# Reading a minibinder interface, edit by edit

Target, a DUF1934 domain-containing protein from Bacillaceae: MENNPKEVAVELKTAIDDNGEMEYNTVRATGQLFQKSRMDVLSYEETAEDGSPIKNMITIYSDRVAVKRTGLVNMHQHFRERKTSENVFQHPHGNIHMETFTNTITYQALSDNQKGMLIIDYVVKLNGQDERNHQLTLTIRHKEGL

Starting binder, 72 residues: MDDEDYTEDEREYLREQRRLLEARRSGDPRVHWWTFEEFVELIATSPSREALLDELLRSGLAWVRKLVEALQ

In silico complex, binder last:
């Protein structure tokens, strides 16, 4: 139990600065958290507006974070402070090139006395388009009643 | 720090990403790439448009919504 998995409440907030116009999204779900010596792995599932499933896996290492989303679109993002990563936005009908520059990553692991918190500030370009600033805020809490 | 420290899903992610990025750099015709206009049009005409836009928002691609709406 103490090692893995832990049942958790997940809140993922995304803020995007689109040339001064802010876009916000918040997802709440329950999931499972595996806390290992070299990484923490969070898995949770969402349901999109049309009922289709979206599977999420967020792996948090000491020096990087990987986010995998699988649904109608397969999206794998890789974050490493002060680094640009390239990745491919995969869709059943084709692929799109994406570049992500990570400004900062701040992580506080879930413990008995404090919530888990991951904050990533990053910049995204799609096919070389103008850069937009993003902030991802992930909050992890012990699931009440467990 | 090496491949042994990654989850199996992370290892699969890294391998596939390397394959696709190399295919792009080498011009491998077996891997298909959308133009940006094709991508926007595909979303705009999809019966799953709102679900796709919702996934794109979570992936940090929210500005695509404005481009899709401009085609409407």
């Amino acid at each position: 139990m103490e090692n893995n998995p832990k049942e958790v409440a997940v809140e993922l907030k995304t803020a995007i600065d689109d040339n001064g116009e802010m876009e916000y999204n918040t997802v709440r779900a329950t999931g499972q958290l595996f806390q290992k010596s070299r990484m923490d792995v969070l898995s949770y599932e969402e349901t999109a507006e049309d009922g289709s499933p979206i599977k999420n896996m967020i792996t948090i290492y000491s020096d990087r974070v990987a986010v995998k989303r699988t649904g109608l679109v397969n999206m794998h993002q890789h974050f490493r402070e002060r680094k640009t990563s390239e990745n491919v936005f995969q869709h059943p009908h084709g692929n799109i090139h994406m570049e992500t520059f990570t400004n900062t990553i701040t992580y506080q692991a879930l413990s008995d006395n404090q919530k888990g918190m991951l904050i990533i500030d990053y910049v995204v370009k799609l096919n070389g388009q103008d850069e937009r600033n993003h902030q991802l805020t992930l909050t992890i809490r012990h699931k009440e009643g467990l | 720090m090496d491949d042994e420290d990654y989850t199996e899903d992370e290892r699969e992610y890294l391998r596939e990403q390397r394959r696709l990025l190399e295919a792009r750099r080498s011009g491998d015709p077996r891997v298909h790439w959308w133009t940006f206009e094709e991508f926007v049009e595909l979303i705009a005409t999809s019966p799953s448009r709102e679900a796709l836009l919702d996934e794109l928002l979570r992936s940090g691609l929210a500005w695509v919504r404005k481009l899709v709406e401009a085609l409407q």

The site lies mostly on the target's strands. It combines nonpolar residues (Val88, Phe89, Ile96, Leu126), histidines (His76, His91, His97) and charges (Asp18, Glu46, Lys68). All structures and binding outcomes here are computed, with none measured experimentally.

Each candidate edits the incumbent, the best binder so far, and only a predicted improvement is carried forward. Edited residues belong to the binder, and the residues they touch belong to the target.

## Candidate 1

Q: Arg24, in helix 1, rests against His97. If I introduce p.Arg24Gln, does binding go down?

A: Yes, predicted binding drops. Glutamine only grazes His97, probably because it is shorter.

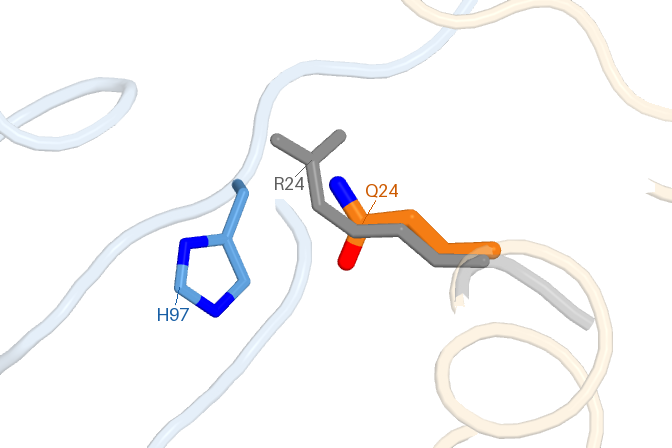
The p.Arg24Gln edit beside target His97, with the old side chain gray, the new one orange and target residues blue. Here and below, any dashes link polar atoms that lie close in one sampled model; the text follows the consensus of the predictions, so the two can differ.

## Candidate 2

Q: Loop residue Trp33 lies against Val88, Asn95, Ile96 and His97. What would you expect p.Trp33Glu to do to binding?

A: Weaken it, the prediction says. No reliable pose emerges, but a small charged group is probably a poor substitute for a broad aromatic ring.

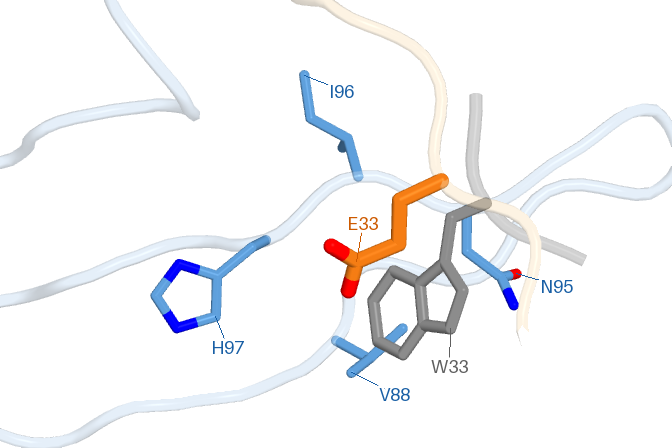
The p.Trp33Glu edit with target Val88, Asn95, Ile96 and His97.

## Candidate 3

Q: Leu42, in helix 2, scarcely reaches His91. Is the p.Leu42Phe variant a poorer binder than the incumbent?

A: No, it is predicted to bind better and becomes the incumbent. Phenylalanine settles against His91, its larger ring apparently closing a gap.

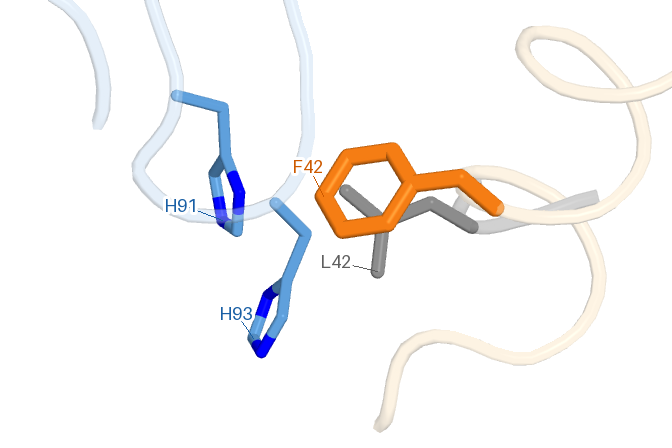
The p.Leu42Phe edit with target His91 and His93.

## Candidate 4

Q: Phe36, in helix 2, contacts Leu126 and Gln129. Were the binder to carry p.Phe36Tyr, how would it fare?

A: On par with the incumbent, as modelled. Tyrosine keeps Leu126 and hydrogen-bonds to Asp130, perhaps only repaying the cost of taking its hydroxyl out of water.

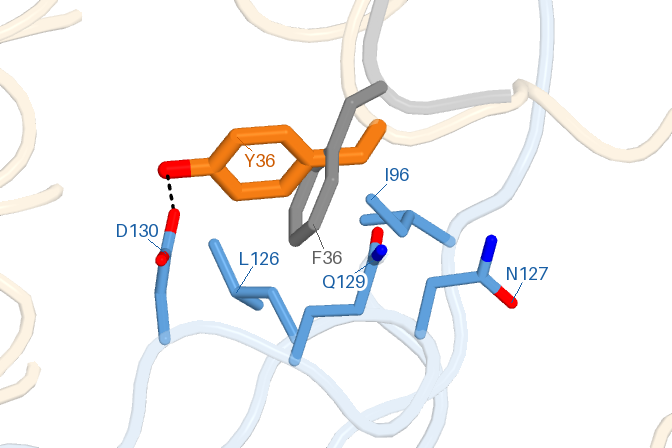
The p.Phe36Tyr edit with target Leu126, Gln129 and Asp130.

## Candidate 5

Q: Glu55, in helix 3, touches Ile54, Gly71 and Leu72 and hydrogen-bonds to the backbone of Leu72 and Val73. How does p.Glu55Ala affect the favorability of binding?

A: It is predicted to be essentially unaffected. Alanine simply rests on Val73, suggesting that those hydrogen bonds bring little net benefit.

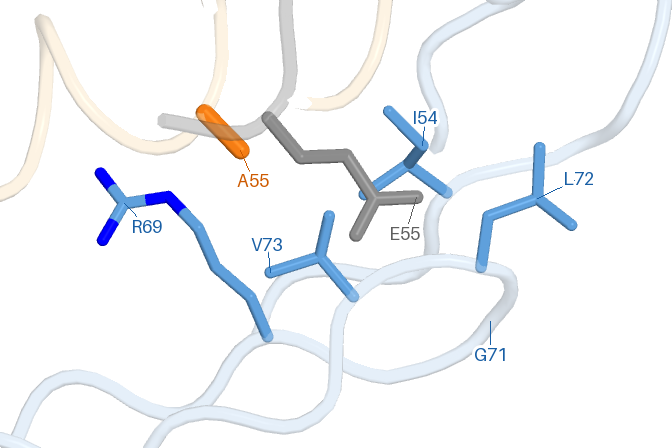
The p.Glu55Ala edit with target Ile54, Leu72 and Val73.

## Candidate 6

Q: In helix 1, Glu10 touches Lys68 and His76, and Tyr13 touches Asn74 and His76. Loop residue Trp34 covers Phe89, His91 and His93 through Asn95. Do p.Glu10Asp, p.Tyr13Phe and p.Trp34Phe together enhance binding?

A: No, predicted binding is about the same. Asp10 forms a salt bridge with Lys68, and Phe13 trades a hydrogen bond for wider packing. Phe34 loses Phe89 and His91 but keeps its backbone pairing with Asn95. Gains and losses may cancel.

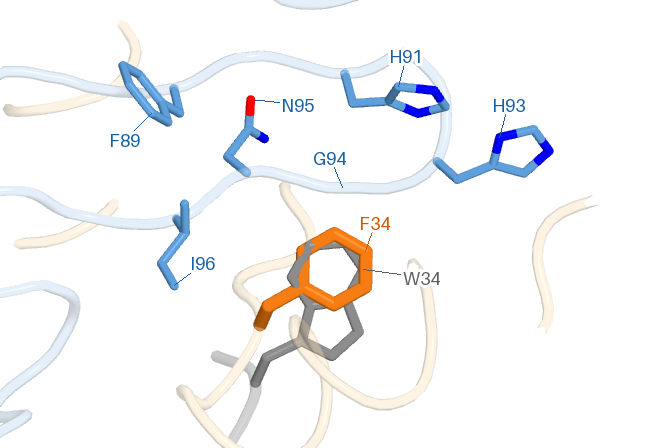
The p.Trp34Phe edit with target Phe89, His91, His93 and Asn95.

## Candidate 7

Q: Glu10 contacts Lys68 and His76, Phe42 contacts His91, and Arg58, in helix 3, forms a salt bridge with Glu46. If I introduce p.Glu10Arg, p.Phe42Leu and p.Arg58His, does binding go down?

A: Yes, computed binding drops. Arg10 and Leu42 hardly reach the target, while His58 hydrogen-bonds to Glu46. Undoing candidate 3 probably contributes, though the other edits may too.

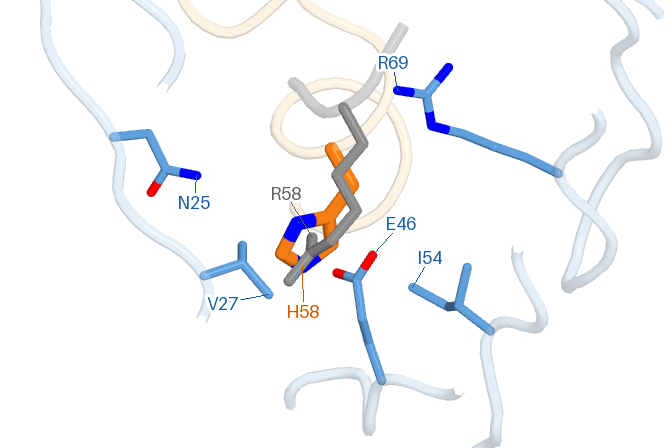
The p.Arg58His edit with target Val27, Glu46 and Arg69.

## Candidate 8

Q: Tyr13 hydrogen-bonds to the backbone of Asn74, Glu55 to that of Leu72 and Val73, and Arg58 pairs with Glu46. What would you expect from p.Tyr13Phe, p.Glu55Ala and p.Arg58Ile?

A: Little change in predicted binding. Phe13 lies along Asn74 through His76, Ala55 meets Val73, and Ile58 reaches Leu12 and Leu136. Nonpolar packing may compensate for the lost polar contacts.

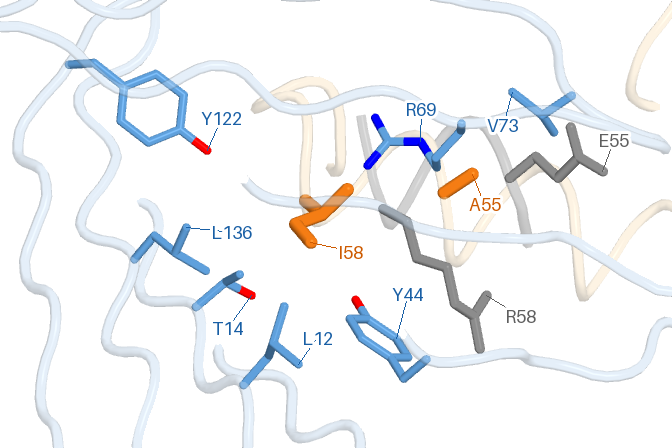
The p.Arg58Ile and p.Glu55Ala edits with target Leu12, Val73 and Leu136.

## Candidate 9

Q: Trp63, in helix 4, leans on Leu126 and Arg132. Is the p.Trp63Gln variant a poorer binder?

A: No, it is modelled as equivalent. Glutamine keeps Arg132 and hydrogen-bonds to His134 and the Asp130 backbone, plausibly making up for the missing ring.

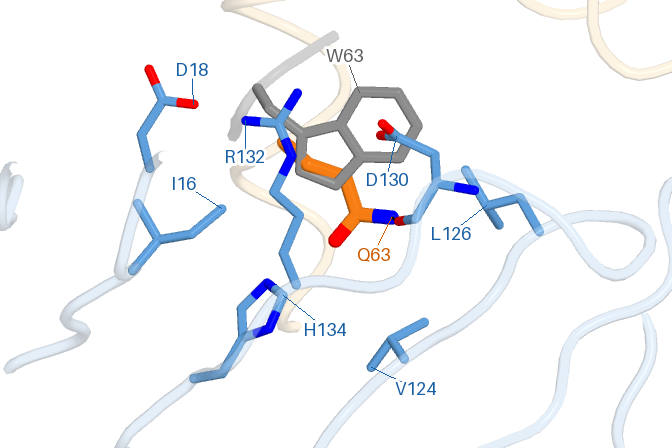
The p.Trp63Gln edit with target Leu126, Asp130, Arg132 and His134.

## Candidate 10

Q: Leu14, in helix 1, brushes His76 and His78. How would a binder carrying p.Leu14Ile fare?

A: It is expected to match the incumbent. Isoleucine sits against His76, but rearranging a side chain of the same size probably changes too little to matter.

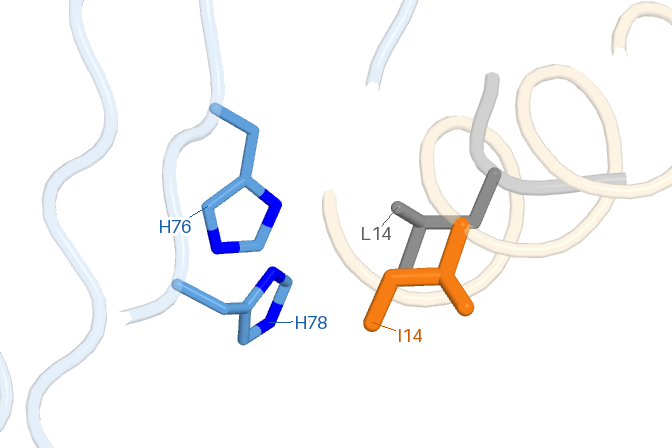
The p.Leu14Ile edit with target His76 and His78.

## Candidate 11

Q: Phe36 touches Leu126 and Gln129, Ser59 in helix 3 hydrogen-bonds to Arg69, and Ala62 in helix 4 grazes Ile16. How do p.Phe36Tyr, p.Ser59Thr and p.Ala62Ser affect the favorability of binding?

A: It holds steady in the prediction. Tyr36 keeps both partners, Thr59 rests on Met75, and Ser62 hydrogen-bonds to Glu23. One hydrogen bond may simply replace another.

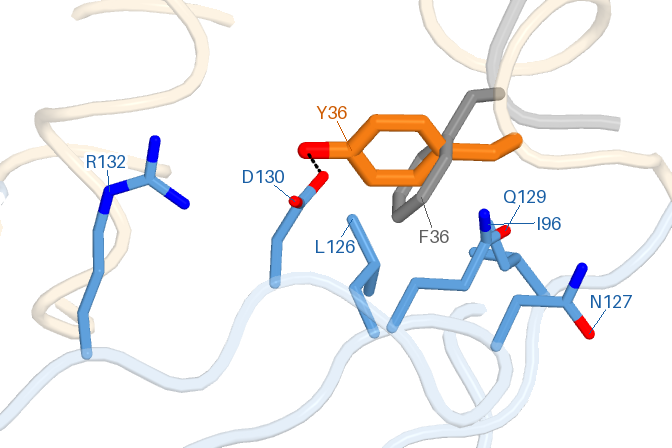
The p.Phe36Tyr edit with target Leu126 and Gln129.

## Candidate 12

Q: Tyr13 lies against Asn74 and His76 and hydrogen-bonds to the Asn74 backbone. Does p.Tyr13Met enhance binding?

A: Yes, predicted binding improves, making this the incumbent. Methionine contacts Lys68 and His76, and binder Gln17 gains a hydrogen bond to the target's His76 backbone. The flexible side chain may let helix 1 seat better.

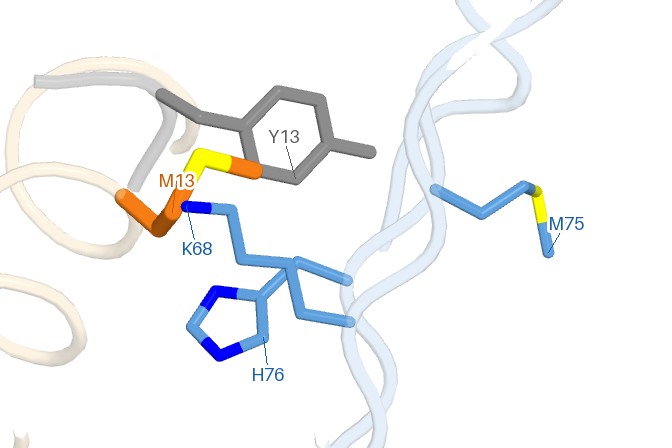
The p.Tyr13Met edit with target Lys68, Met75 and His76, the old binder laid onto the new pose.

## Candidate 13

Q: Ala62 now rests on Glu23. If I introduce p.Ala62Gly, does binding go down?

A: No, modelled binding holds steady. Glycine scarcely meets Glu23, so the methyl group apparently contributes little.

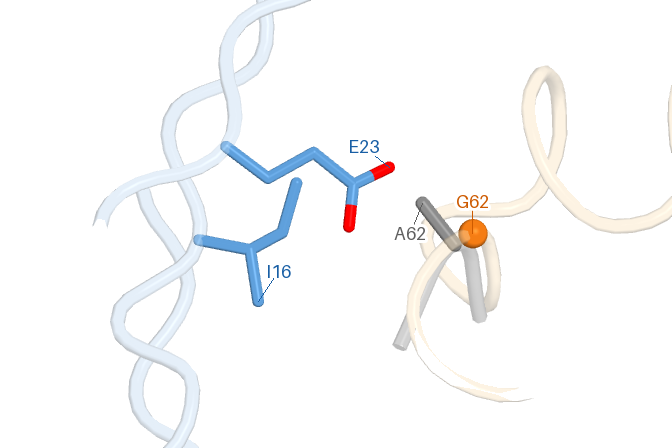
The p.Ala62Gly edit with target Ile16 and Glu23.

## Candidate 14

Q: Phe39, in helix 2, nestles among Phe89, Ile96 and Leu126. In helix 3, Glu50 touches Glu49 and Arg58 pairs with Glu46. What would you expect from p.Phe39Tyr, p.Glu50Lys and p.Arg58His?

A: Weaker predicted binding. Tyr39 hydrogen-bonds to His91 but loses Phe89 and Leu126, Lys50 hardly reaches Glu49, and His58 replaces the salt bridge with a hydrogen bond. A hydroxyl may disturb the nonpolar cluster, though no single edit can be blamed.

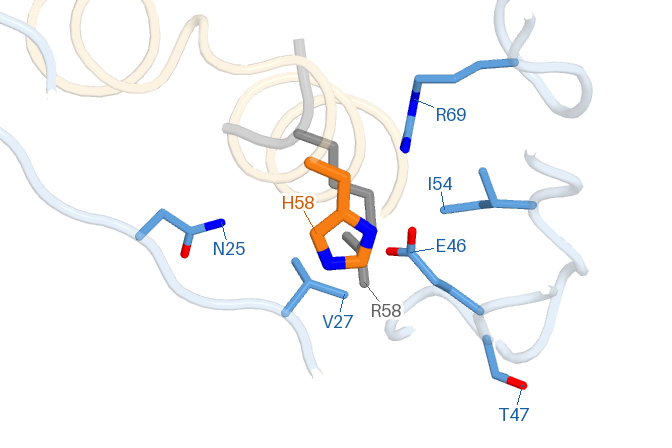
The p.Arg58His edit with target Val27, Glu46 and Arg69.

## Candidate 15

Q: Met13 contacts Lys68 and His76. Is the p.Met13Asp variant a poorer binder?

A: Yes, it is predicted to be poorer. Aspartate forms a salt bridge with Lys68 but loses His76, suggesting that reach and packing matter more here than charge pairing.

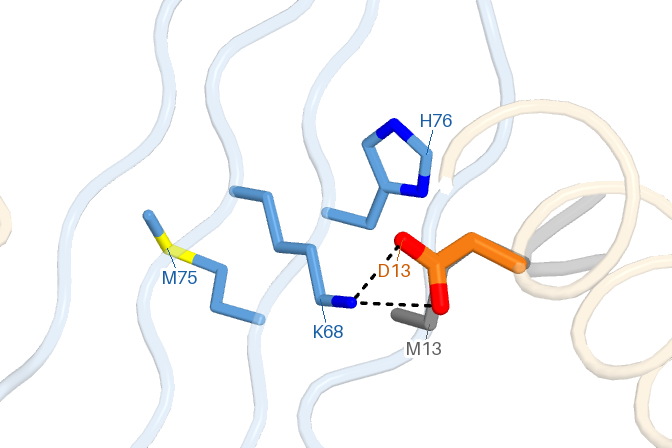
The p.Met13Asp edit with target Lys68, Met75 and His76.

## Candidate 16

Q: Glu10 now hydrogen-bonds to Tyr61 and His78, Trp34 covers His91 and His93 through Asn95, and Asp54 in helix 3 grazes Glu49. How would a binder carrying p.Glu10Leu, p.Trp34Gln and p.Asp54Ile fare?

A: Far worse than the incumbent, by prediction. Leu10 loses both hydrogen bonds, Gln34 bonds to His91 but gives up packing against both histidines, and Ile54 still only skims Glu49. The losses at binder positions 10 and 34 are plausible causes, but cannot be separated.

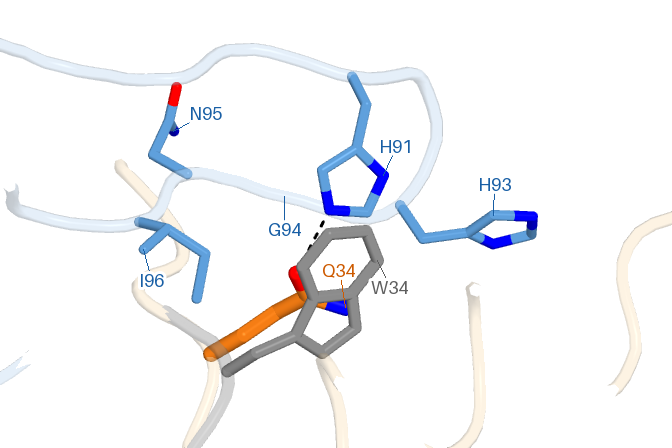
The p.Trp34Gln edit with target His91, His93 and Asn95.

## Candidate 17

Q: Ser48, in a loop, and Leu67, in helix 4, have no stable target contacts, while Ala62 touches Glu23. How do p.Ser48Glu, p.Ala62Gly and p.Leu67Tyr affect the favorability of binding?

A: It goes up in the prediction, and this candidate becomes the incumbent. Glu48 brushes Leu72 and His91, Tyr67 brushes Gln129 and Arg132, and the Gly62 backbone hydrogen-bonds to Glu23. The glycine edit alone is neutral, so the others probably contribute, but their faint contacts do not explain how.

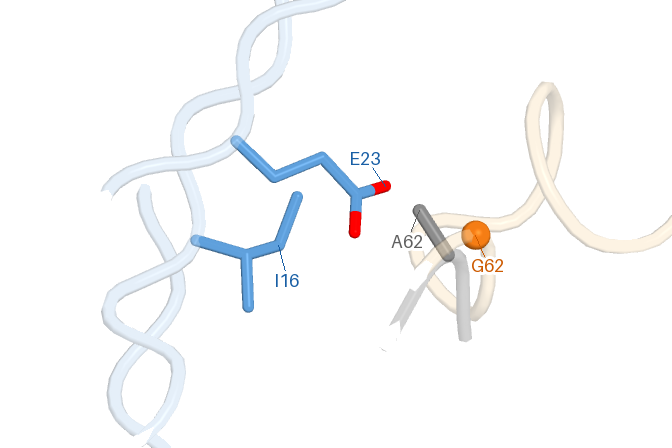
The p.Ala62Gly edit with target Ile16 and Glu23.

## What the target wants from a binder

The best design is candidate 17: MDDEDYTEDEREMLREQRRLLEARRSGDPRVHWWTFEEFVEFIATSPEREALLDELLRSGLGWVRKYVEALQ

It carries p.Tyr13Met, p.Leu42Phe, p.Ser48Glu, p.Ala62Gly and p.Leu67Tyr. Its interface is confidently modelled, and it is predicted to bind far better than the start.

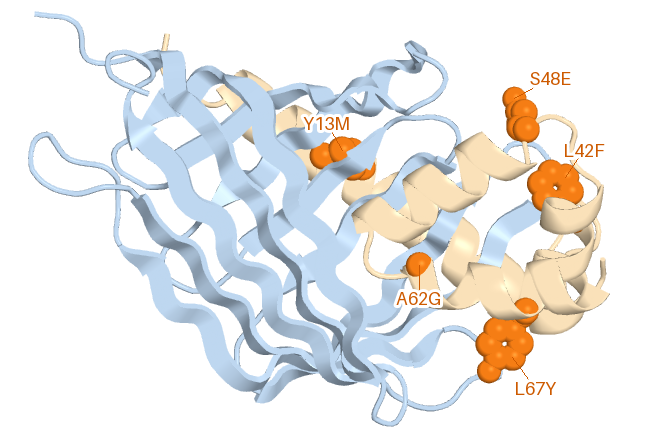
The final complex, with the target pale blue, the binder pale orange and side chains that differ from the start as orange spheres.

The predictions favor an aromatic center on the binder: Trp33 against target Val88 and Asn95 through His97, and Phe42 against target His91. Binder Phe39 on the nonpolar cluster and a ring at position 34 also look worth keeping, though that evidence comes from combined edits. In helix 1, the predictions favor a flexible, nonpolar Met13 against target His76 and a long Arg24 reaching target His97. Binder Glu48, Gly62 and Tyr67 are supported as a set.

Binder positions 14, 36, 55 and 63 tolerate the replacements tried, and an added hydrogen bond or salt bridge is no guarantee of improvement. The predictions argue against glutamate at 33, aspartate at 13 and glutamine at 24. Histidine at 58 appears only in losing combinations, while isoleucine there is tolerated within a combination. Above all, they discourage trading the central packing for short polar or charged side chains.